# What a methyltransferase-domain surface asks of a two-helix minibinder

Target, a methyltransferase domain-containing protein from Actinomycetes: MSLAFDPVSAYDAAFTGKTTHVVDDVGRIEPFDVAMWSSEPDWVDRALFIDPCDAETIDIGCGPGRLVGALAARHVFAMGIDVSQEAVRQTRDRGALALLRDVYTKIPGEGSWTYALLADGNLGIGGDPVRLLARVGEVLVPGGRVIAEVADHGTGLVRERRRLRVDGRLSVPFDWAVVGLDAIDDVAAAAGMRVVSTRTVGTRHTATMVRDTA

Starting binder, a 63-residue minibinder: MSKIEIIIALAKSMGKVYKIIVQLPKLEDDSDDDDQEFYIGVMDNLVKSENSLRKAEEKIKKQ

This is the structural model for those sequences.
Amino acid sequence: MSLAFDPVSAYDAAFTGKTTHVVDDVGRIEPFDVAMWSSEPDWVDRALFIDPCDAETIDIGCGPGRLVGALAARHVFAMGIDVSQEAVRQTRDRGALALLRDVYTKIPGEGSWTYALLADGNLGIGGDPVRLLARVGEVLVPGGRVIAEVADHGTGLVRERRRLRVDGRLSVPFDWAVVGLDAIDDVAAAAGMRVVSTRTVGTRHTATMVRDTA
Amino acid sequence: MSKIEIIIALAKSMGKVYKIIVQLPKLEDDSDDDDQEFYIGVMDNLVKSENSLRKAEEKIKKQ
Repeated sequence: MSLAFDPVSAYDAAFTGKTTHVVDDVGRIEPFDVAMWSSEPDWVDRALFIDPCDAETIDIGCGPGRLVGALAARHVFAMGIDVSQEAVRQTRDRGALALLRDVYTKIPGEGSWTYALLADGNLGIGGDPVRLLARVGEVLVPGGRVIAEVADHGTGLVRERRRLRVDGRLSVPFDWAVVGLDAIDDVAAAAGMRVVSTRTVGTRHTATMVRDTA
Repeated sequence: MSKIEIIIALAKSMGKVYKIIVQLPKLEDDSDDDDQEFYIGVMDNLVKSENSLRKAEEKIKKQ
């Protein structure tokens, strides 16, 4: 009998191109769109994440590096971090900078990053978006900005246990969160941050947040 | 050196720093745990150098 299928191994397998779904704790199943993350950024990605970043940018949960790669192609200094070895490998294969790194461990350049990205629902990492935003605030310069993708108004703050299903194999559950437009102000404030703008392009939304200096 | 030439030189310096930083993660991956902290420290210094060079460039552009 194989040992438990841990979530990091499941993400690694998913990034190799295996058919993957997200399974929540009530049995809802959604496709995990690895192909989207492996493709070139579309015009929505450019408007929400790439165009605003004209200085040192860290992409948290960078996946195969579509955003990091696009920033680097514009000569913006960008670095990705991810816990998946396969994601990091694919980002480096694009010629972009990535580290195998958990956001809660030491990150090169802490206190010096101008922008931090939490795209593709990555504000949900670890199931504790307040803790995550507070940690990301430590990585930024004073006045630096987090650009986080958020869900539709009406979602609120949802915390859940998720599993990945990769080629039919179900991972051990892990903590996740979803934060909607209607909850992001309270989440940011609890993390010592303030929402300075929101943006909607098509069906996707971001909130831009700064660390409170007072 | 003219103002424009200084701006170009700062941009080139940032590019050289980037080329160094891109090589370091592979060395860090291939190293043992003690050496990994060393490479993280080197990367930390170089990321901070990029930030300082860009801030210098911004100051000159605004003059």

Where does the binder sit? Two of its helices cover a patch of the target with a greasy middle and a charged rim. The middle is built from F77, M79, L97, L99 and P108. Around it lie the positive residues R92, R101 and K106 and the negative residue E56, while G95, G109 and S112 offer backbone or small polar groups.

In the starting model, binder helix 1 places Y18, I21 and P25 against the greasy middle, and E28 and D29 form salt bridges with target R101 and R92. Helix 2 adds I40, M43 and V47 on the greasy side, with D44, N51 and R54 making polar contacts.

Every structure and every verdict below is computed; no experiment stands behind any of them. Each design is compared with the incumbent, the best design so far.

## R54->W

What happens when binder R54 becomes tryptophan? In the starting model, R54 lies against target A55 and E56, forms a salt bridge with E56 and hydrogen-bonds to T114.

Prediction: no real change in the modelled interaction, so the incumbent stays. W54 swaps the polar contacts for packing against target E56, H75, V76 and F77. Nearby, binder N51 trades its hydrogen bond to E56 for one to S112. The likely reason for the tie is that new aromatic contact roughly pays for the lost salt bridge.

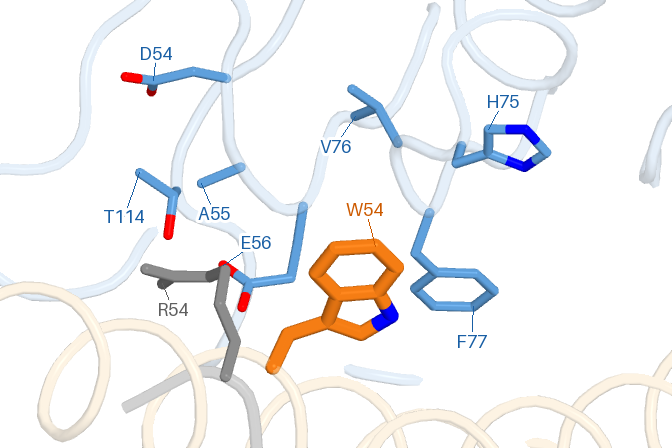
Close-up of R54->W, with the old side chain gray, the new one orange and target residues including E56, H75, V76 and F77 blue. The close-ups each come from a single predicted structure, whose polar contacts are dashed; the description keeps to bonds found in a majority of the models.

## D44->K

Can a positive side chain replace a negative one at binder position 44? D44 hydrogen-bonds to the backbone of target G109, close to the positive K106.

Prediction: the modelled interaction gets weaker, and the edit is dropped. The binder settles in a different placement, where K44 lies against target E56 and F77 and hydrogen-bonds to S112, both to its side chain and to its backbone. Reversing the charge probably suits the original placement badly, since K106 is positive too.

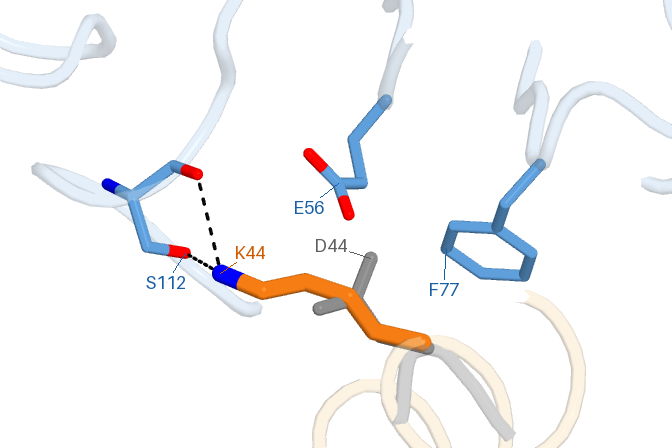
Close-up of D44->K, with the old binder laid onto the new pose and target residues E56, F77 and S112 shown.

## R54->Y

Position 54 again: what does tyrosine do there? The incumbent still has R54, with its salt bridge to target E56 and its hydrogen bond to T114.

Prediction: a large loss, and R54 stays. The model finds no placement it can trust, so there are no new contacts to read. Tyrosine cannot form the arginine's salt bridge, but neither can tryptophan, which costs nothing here. The contacts therefore leave the difference between the two rings unexplained.

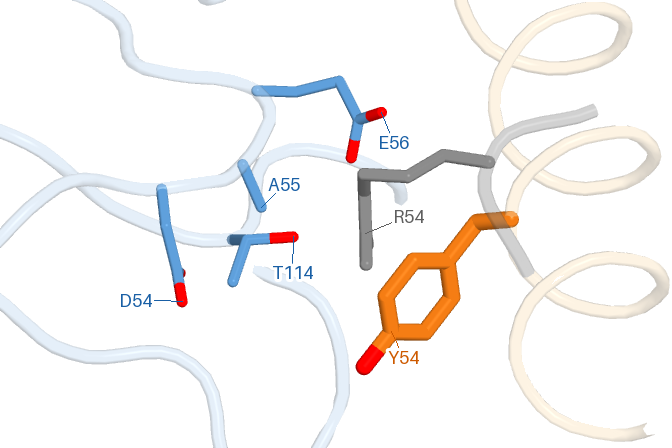
Close-up of R54->Y, with the variant laid onto the earlier design's pose near target D54, A55, E56 and T114.

## V22->W

What does a much larger side chain do at binder position 22? V22, on helix 1, makes only slight contact with target L97.

Prediction: a clear gain, and W22 joins the incumbent. The new side chain rests against target R92, G95, A96 and L97. Some neighbours shift as well: binder Y18 gains contact with L97, P25 loses it, and R54 gives up its hydrogen bond to T114. Size is the plausible reason, because tryptophan covers surface that valine is too small to reach.

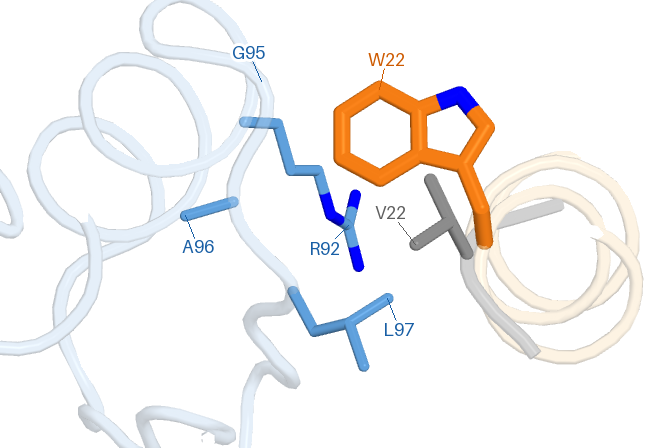
Close-up of V22->W beside target R92, G95, A96 and L97.

## I21->V

Does trimming one carbon from binder I21 matter? This helix 1 residue sits against target F77 and L97, in the greasy middle of the site.

Prediction: the modelled interaction weakens, and I21 is kept. V21 touches the same two target residues, and binder P25 even picks up contact with L97. The smaller side chain probably fills the space less well, a difference that a list of partners does not show.

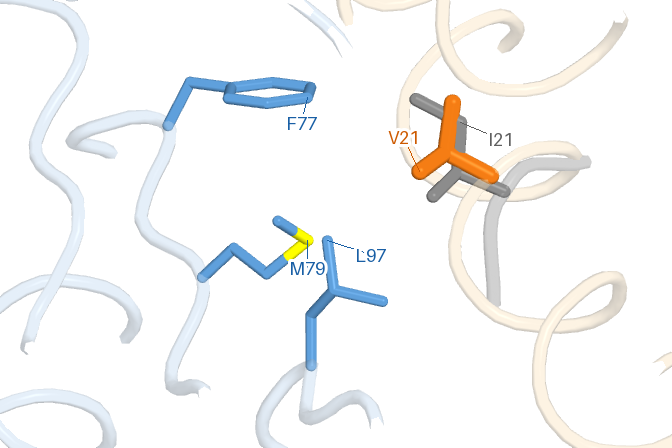
Close-up of I21->V near target F77, M79 and L97.

## D44->P

How does binder position 44 take proline? D44 lies within helix 2 and hydrogen-bonds to the backbone of target G109.

Prediction: a large loss; the incumbent keeps D44. No reliable placement emerges, so no contacts can be compared. Proline is a poor fit inside a helix, and it also lacks the acid group that bonds to G109. Disruption of the helix is the likelier cause of so large an effect.

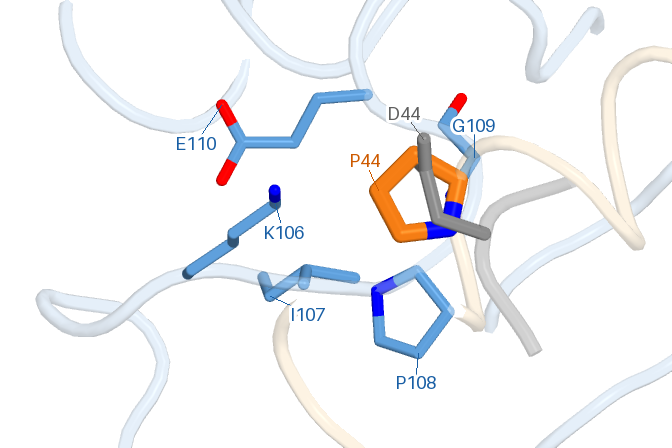
Close-up of D44->P, with the variant laid onto the earlier design's pose near target K106, I107, P108, G109 and E110.

## M43->W

Would a broad aromatic ring serve better than methionine at binder position 43? M43, on helix 2, rests against target L99 and P108.

Prediction: weaker binding than the incumbent, so M43 remains. W43 keeps P108 and reaches M79 but loses L99, while binder R54 regains its hydrogen bond to target T114. It may be that flexible methionine fits this spot more easily than a large, rigid ring.

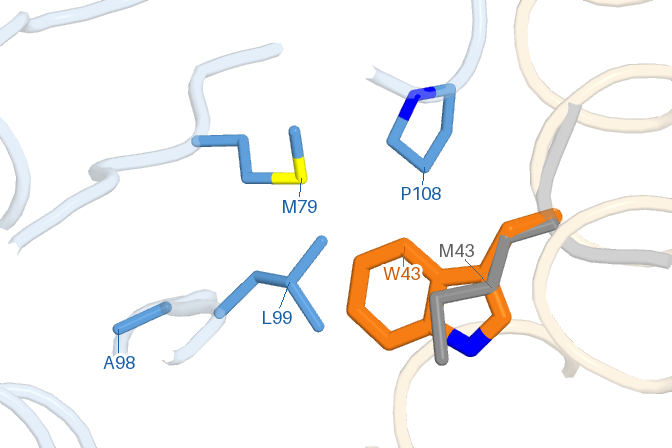
Close-up of M43->W near target M79, A98, L99 and P108.

## W22->Q

Does binder position 22 need an aromatic side chain? W22 now covers target R92, G95, A96 and L97, and this edit replaces it with glutamine.

Prediction: the two designs come out level, and the incumbent keeps W22. Q22 contacts only L97 by packing, but it adds a hydrogen bond to the backbone of target G95. Binder M43 also gains contact with M79. The new hydrogen bond may make up for the lost aromatic surface.

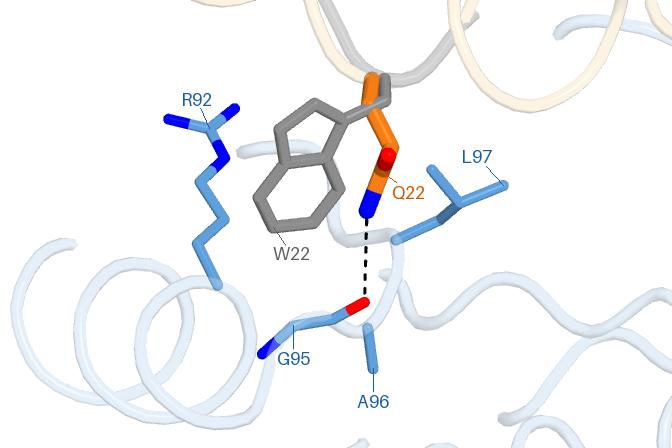
Close-up of W22->Q beside target R92, G95, A96 and L97.

## K48->M

Can binder K48 give up its charge? This helix 2 lysine lies against target G109, and methionine is similar in length but uncharged.

Prediction: a large loss, so K48 stays. M48 still touches G109 and adds S112. Elsewhere, binder Y18 loses contact with target L97 and I40 loses K106. Removing the positive charge may contribute, but the listed contacts do not account for a drop of this size.

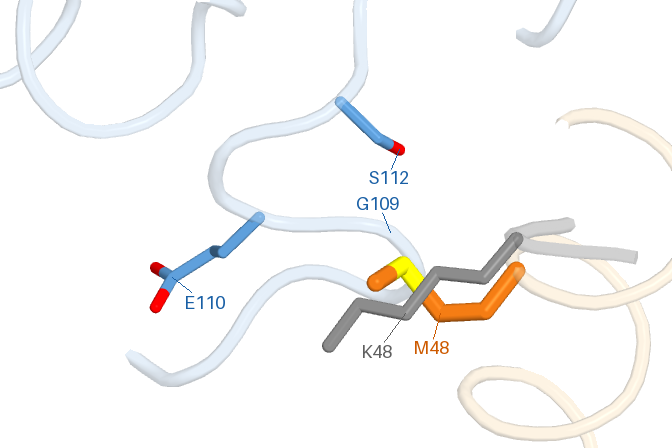
Close-up of K48->M near target G109, E110 and S112.

## E50->D

What if binder E50 keeps its charge but becomes shorter? E50 sits against target F77 on helix 2.

Prediction: the modelled interaction weakens, and the edit is not carried forward. D50 still contacts F77, but its negative charge now lies close to the target's E56, also negative. Repulsion between them is a reasonable explanation. The loss comes despite new contacts elsewhere, between binder P25 and L97 and between the backbone of N51 and E56.

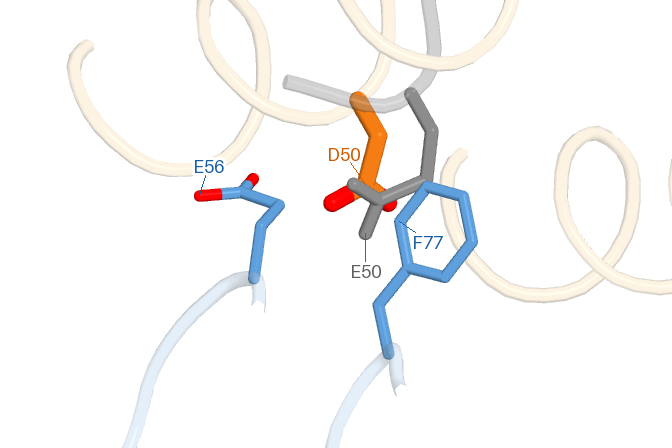
Close-up of E50->D near target E56 and F77.

## N51->V

Is a polar side chain needed at binder position 51? N51 hydrogen-bonds to target E56 and to the backbone of S112, and it also lies against both residues. Valine can make neither hydrogen bond through its side chain.

Prediction: a clear gain, and V51 enters the incumbent alongside W22. The valine contacts target E56 and F77. Binder R54 moves too, giving up its salt bridge with E56 for contact with F77 and a hydrogen bond to the backbone of H75. A nonpolar side chain plausibly suits the greasy F77 better, although the shift of R54 may share in the effect.

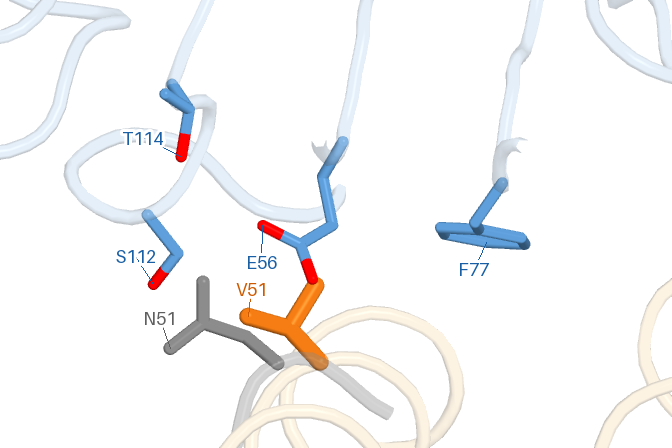
Close-up of N51->V near target E56, F77, S112 and T114.

## E50->Q

Does binder E50 need its negative charge at all? It rests against target F77, and glutamine keeps its length while removing the charge.

Prediction: nothing separates this design from the incumbent, which keeps E50. Q50 holds the same contact with F77. Around it, binder R54 returns to its salt bridge with target E56 and leaves H75 and F77, while V51 loses F77. The charge at position 50 therefore seems to matter little when the side chain keeps this length.

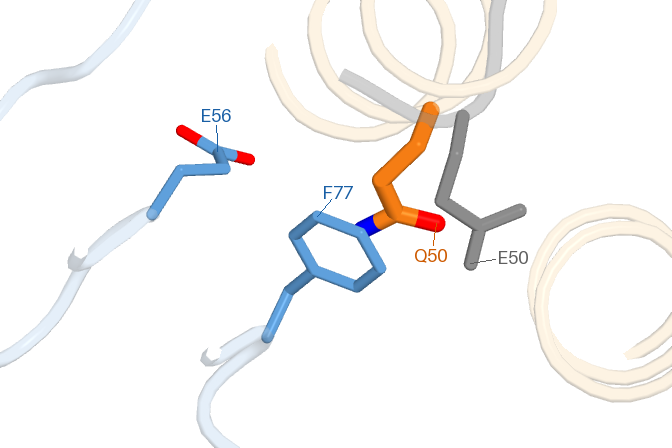
Close-up of E50->Q near target E56 and F77.

## E28->I

What does a greasy side chain do at binder position 28? E28 bridges to target R101 in the starting model, but in the incumbent it has only a slight contact with L99.

Prediction: the modelled interaction gets plainly stronger, and I28 is carried forward with W22 and V51. I28 lies against L99, and binder P25 regains L97. In exchange, Y18 loses L97 and W22 loses R92. The probable reason is that isoleucine suits greasy L99 better than a charged glutamate does.

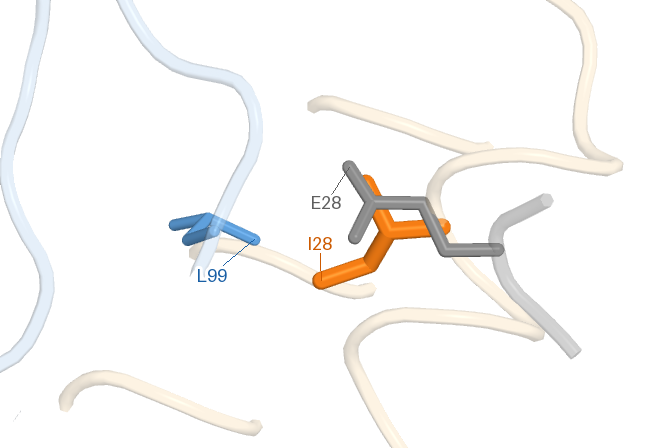
Close-up of E28->I beside target L99.

## I40->E

Would a negative charge at binder position 40 make use of the positive residues nearby? I40, on helix 2, contacts target L99, R101, K106 and P108.

Prediction: a loss, so I40 is retained. E40 does form a salt bridge with R101, but binder E37 loses the one it had with that same residue. Binder I28 and M43 also lose contact with L99. One salt bridge thus replaces another while greasy contact disappears, which probably explains the weaker result.

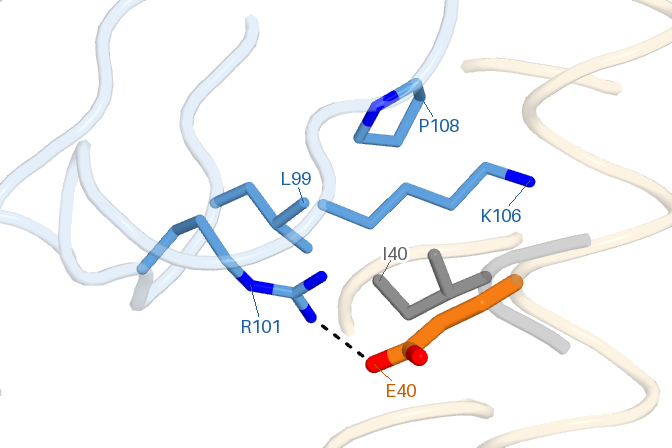
Close-up of I40->E near target L99, R101, K106 and P108.

## M43->Y

Does a smaller ring than tryptophan suit binder position 43? In the incumbent, M43 lies against target L99 and P108.

Prediction: the incumbent still comes out ahead, and M43 is kept. Y43 holds both of those contacts and adds M79, yet binder I28 loses L99 and P25 loses L97, while Y18 gains L97. As with tryptophan, a rigid ring may simply fit less well here than methionine.

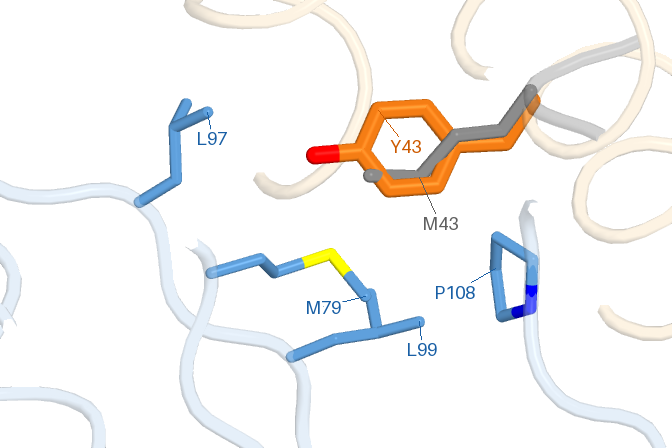
Close-up of M43->Y near target M79, L97, L99 and P108.

## The best design

Which design comes out on top? It is the one carrying V22->W, N51->V and E28->I, with a large predicted gain over the starting binder and a confidently modelled interface.

Best binder: MSKIEIIIALAKSMGKVYKIIWQLPKLIDDSDDDDQEFYIGVMDNLVKSEVSLRKAEEKIKKQ

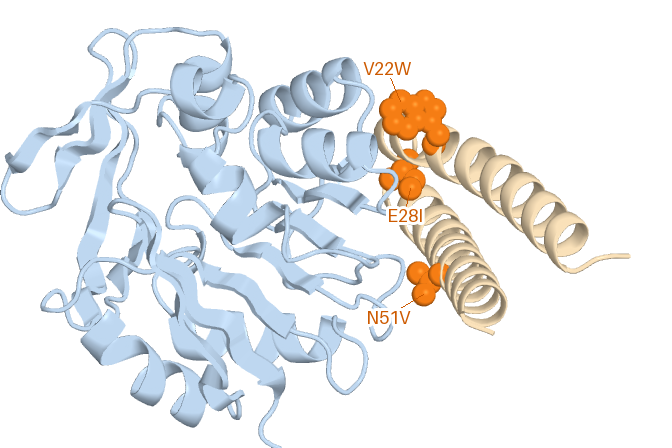
The whole final complex, with the target pale blue, the binder pale orange and the side chains that differ from the start as orange spheres.

## What this target wants from a binder

Which positions carry the interface? In the models, binder I21, I28, I40, M43 and V47 cover the greasy middle of the target, with Y18, P25 and V51 helping. The predictions favor full-sized, nonpolar side chains here: isoleucine over valine at 21, isoleucine over glutamate at 28 and 40, and valine over asparagine at 51. At 43 they favor methionine over either aromatic ring tried, even where the ring touches more of the target.

What suits the edges? Position 22 does better with tryptophan than with valine, but glutamine does as well as tryptophan, so reach seems to matter more than greasiness. Aspartate is favored at 44, where it meets the backbone of G109 and, in the best design, the positive K106. Lysine is favored at 48, for reasons the contacts leave open. Binder D29 and E37 pair with target R92 and R101, and K55 pairs with E56. These pairings match charges sensibly, but none of the three positions is varied, so their value is untested even in the models.

What should a designer avoid? The predictions speak against proline within helix 2 at position 44, a positive charge at that same position, and an acid brought close to the target's E56, as with aspartate at 50. Glutamate and glutamine are equally acceptable at 50. Position 54 calls for caution: arginine and tryptophan come out level there, while tyrosine fares far worse.

The broader lesson is that counting contacts is not enough. Several edits gain a partner and still lose ground, so the fit of the side chain and its effect on its neighbours deserve as much attention as the contact itself.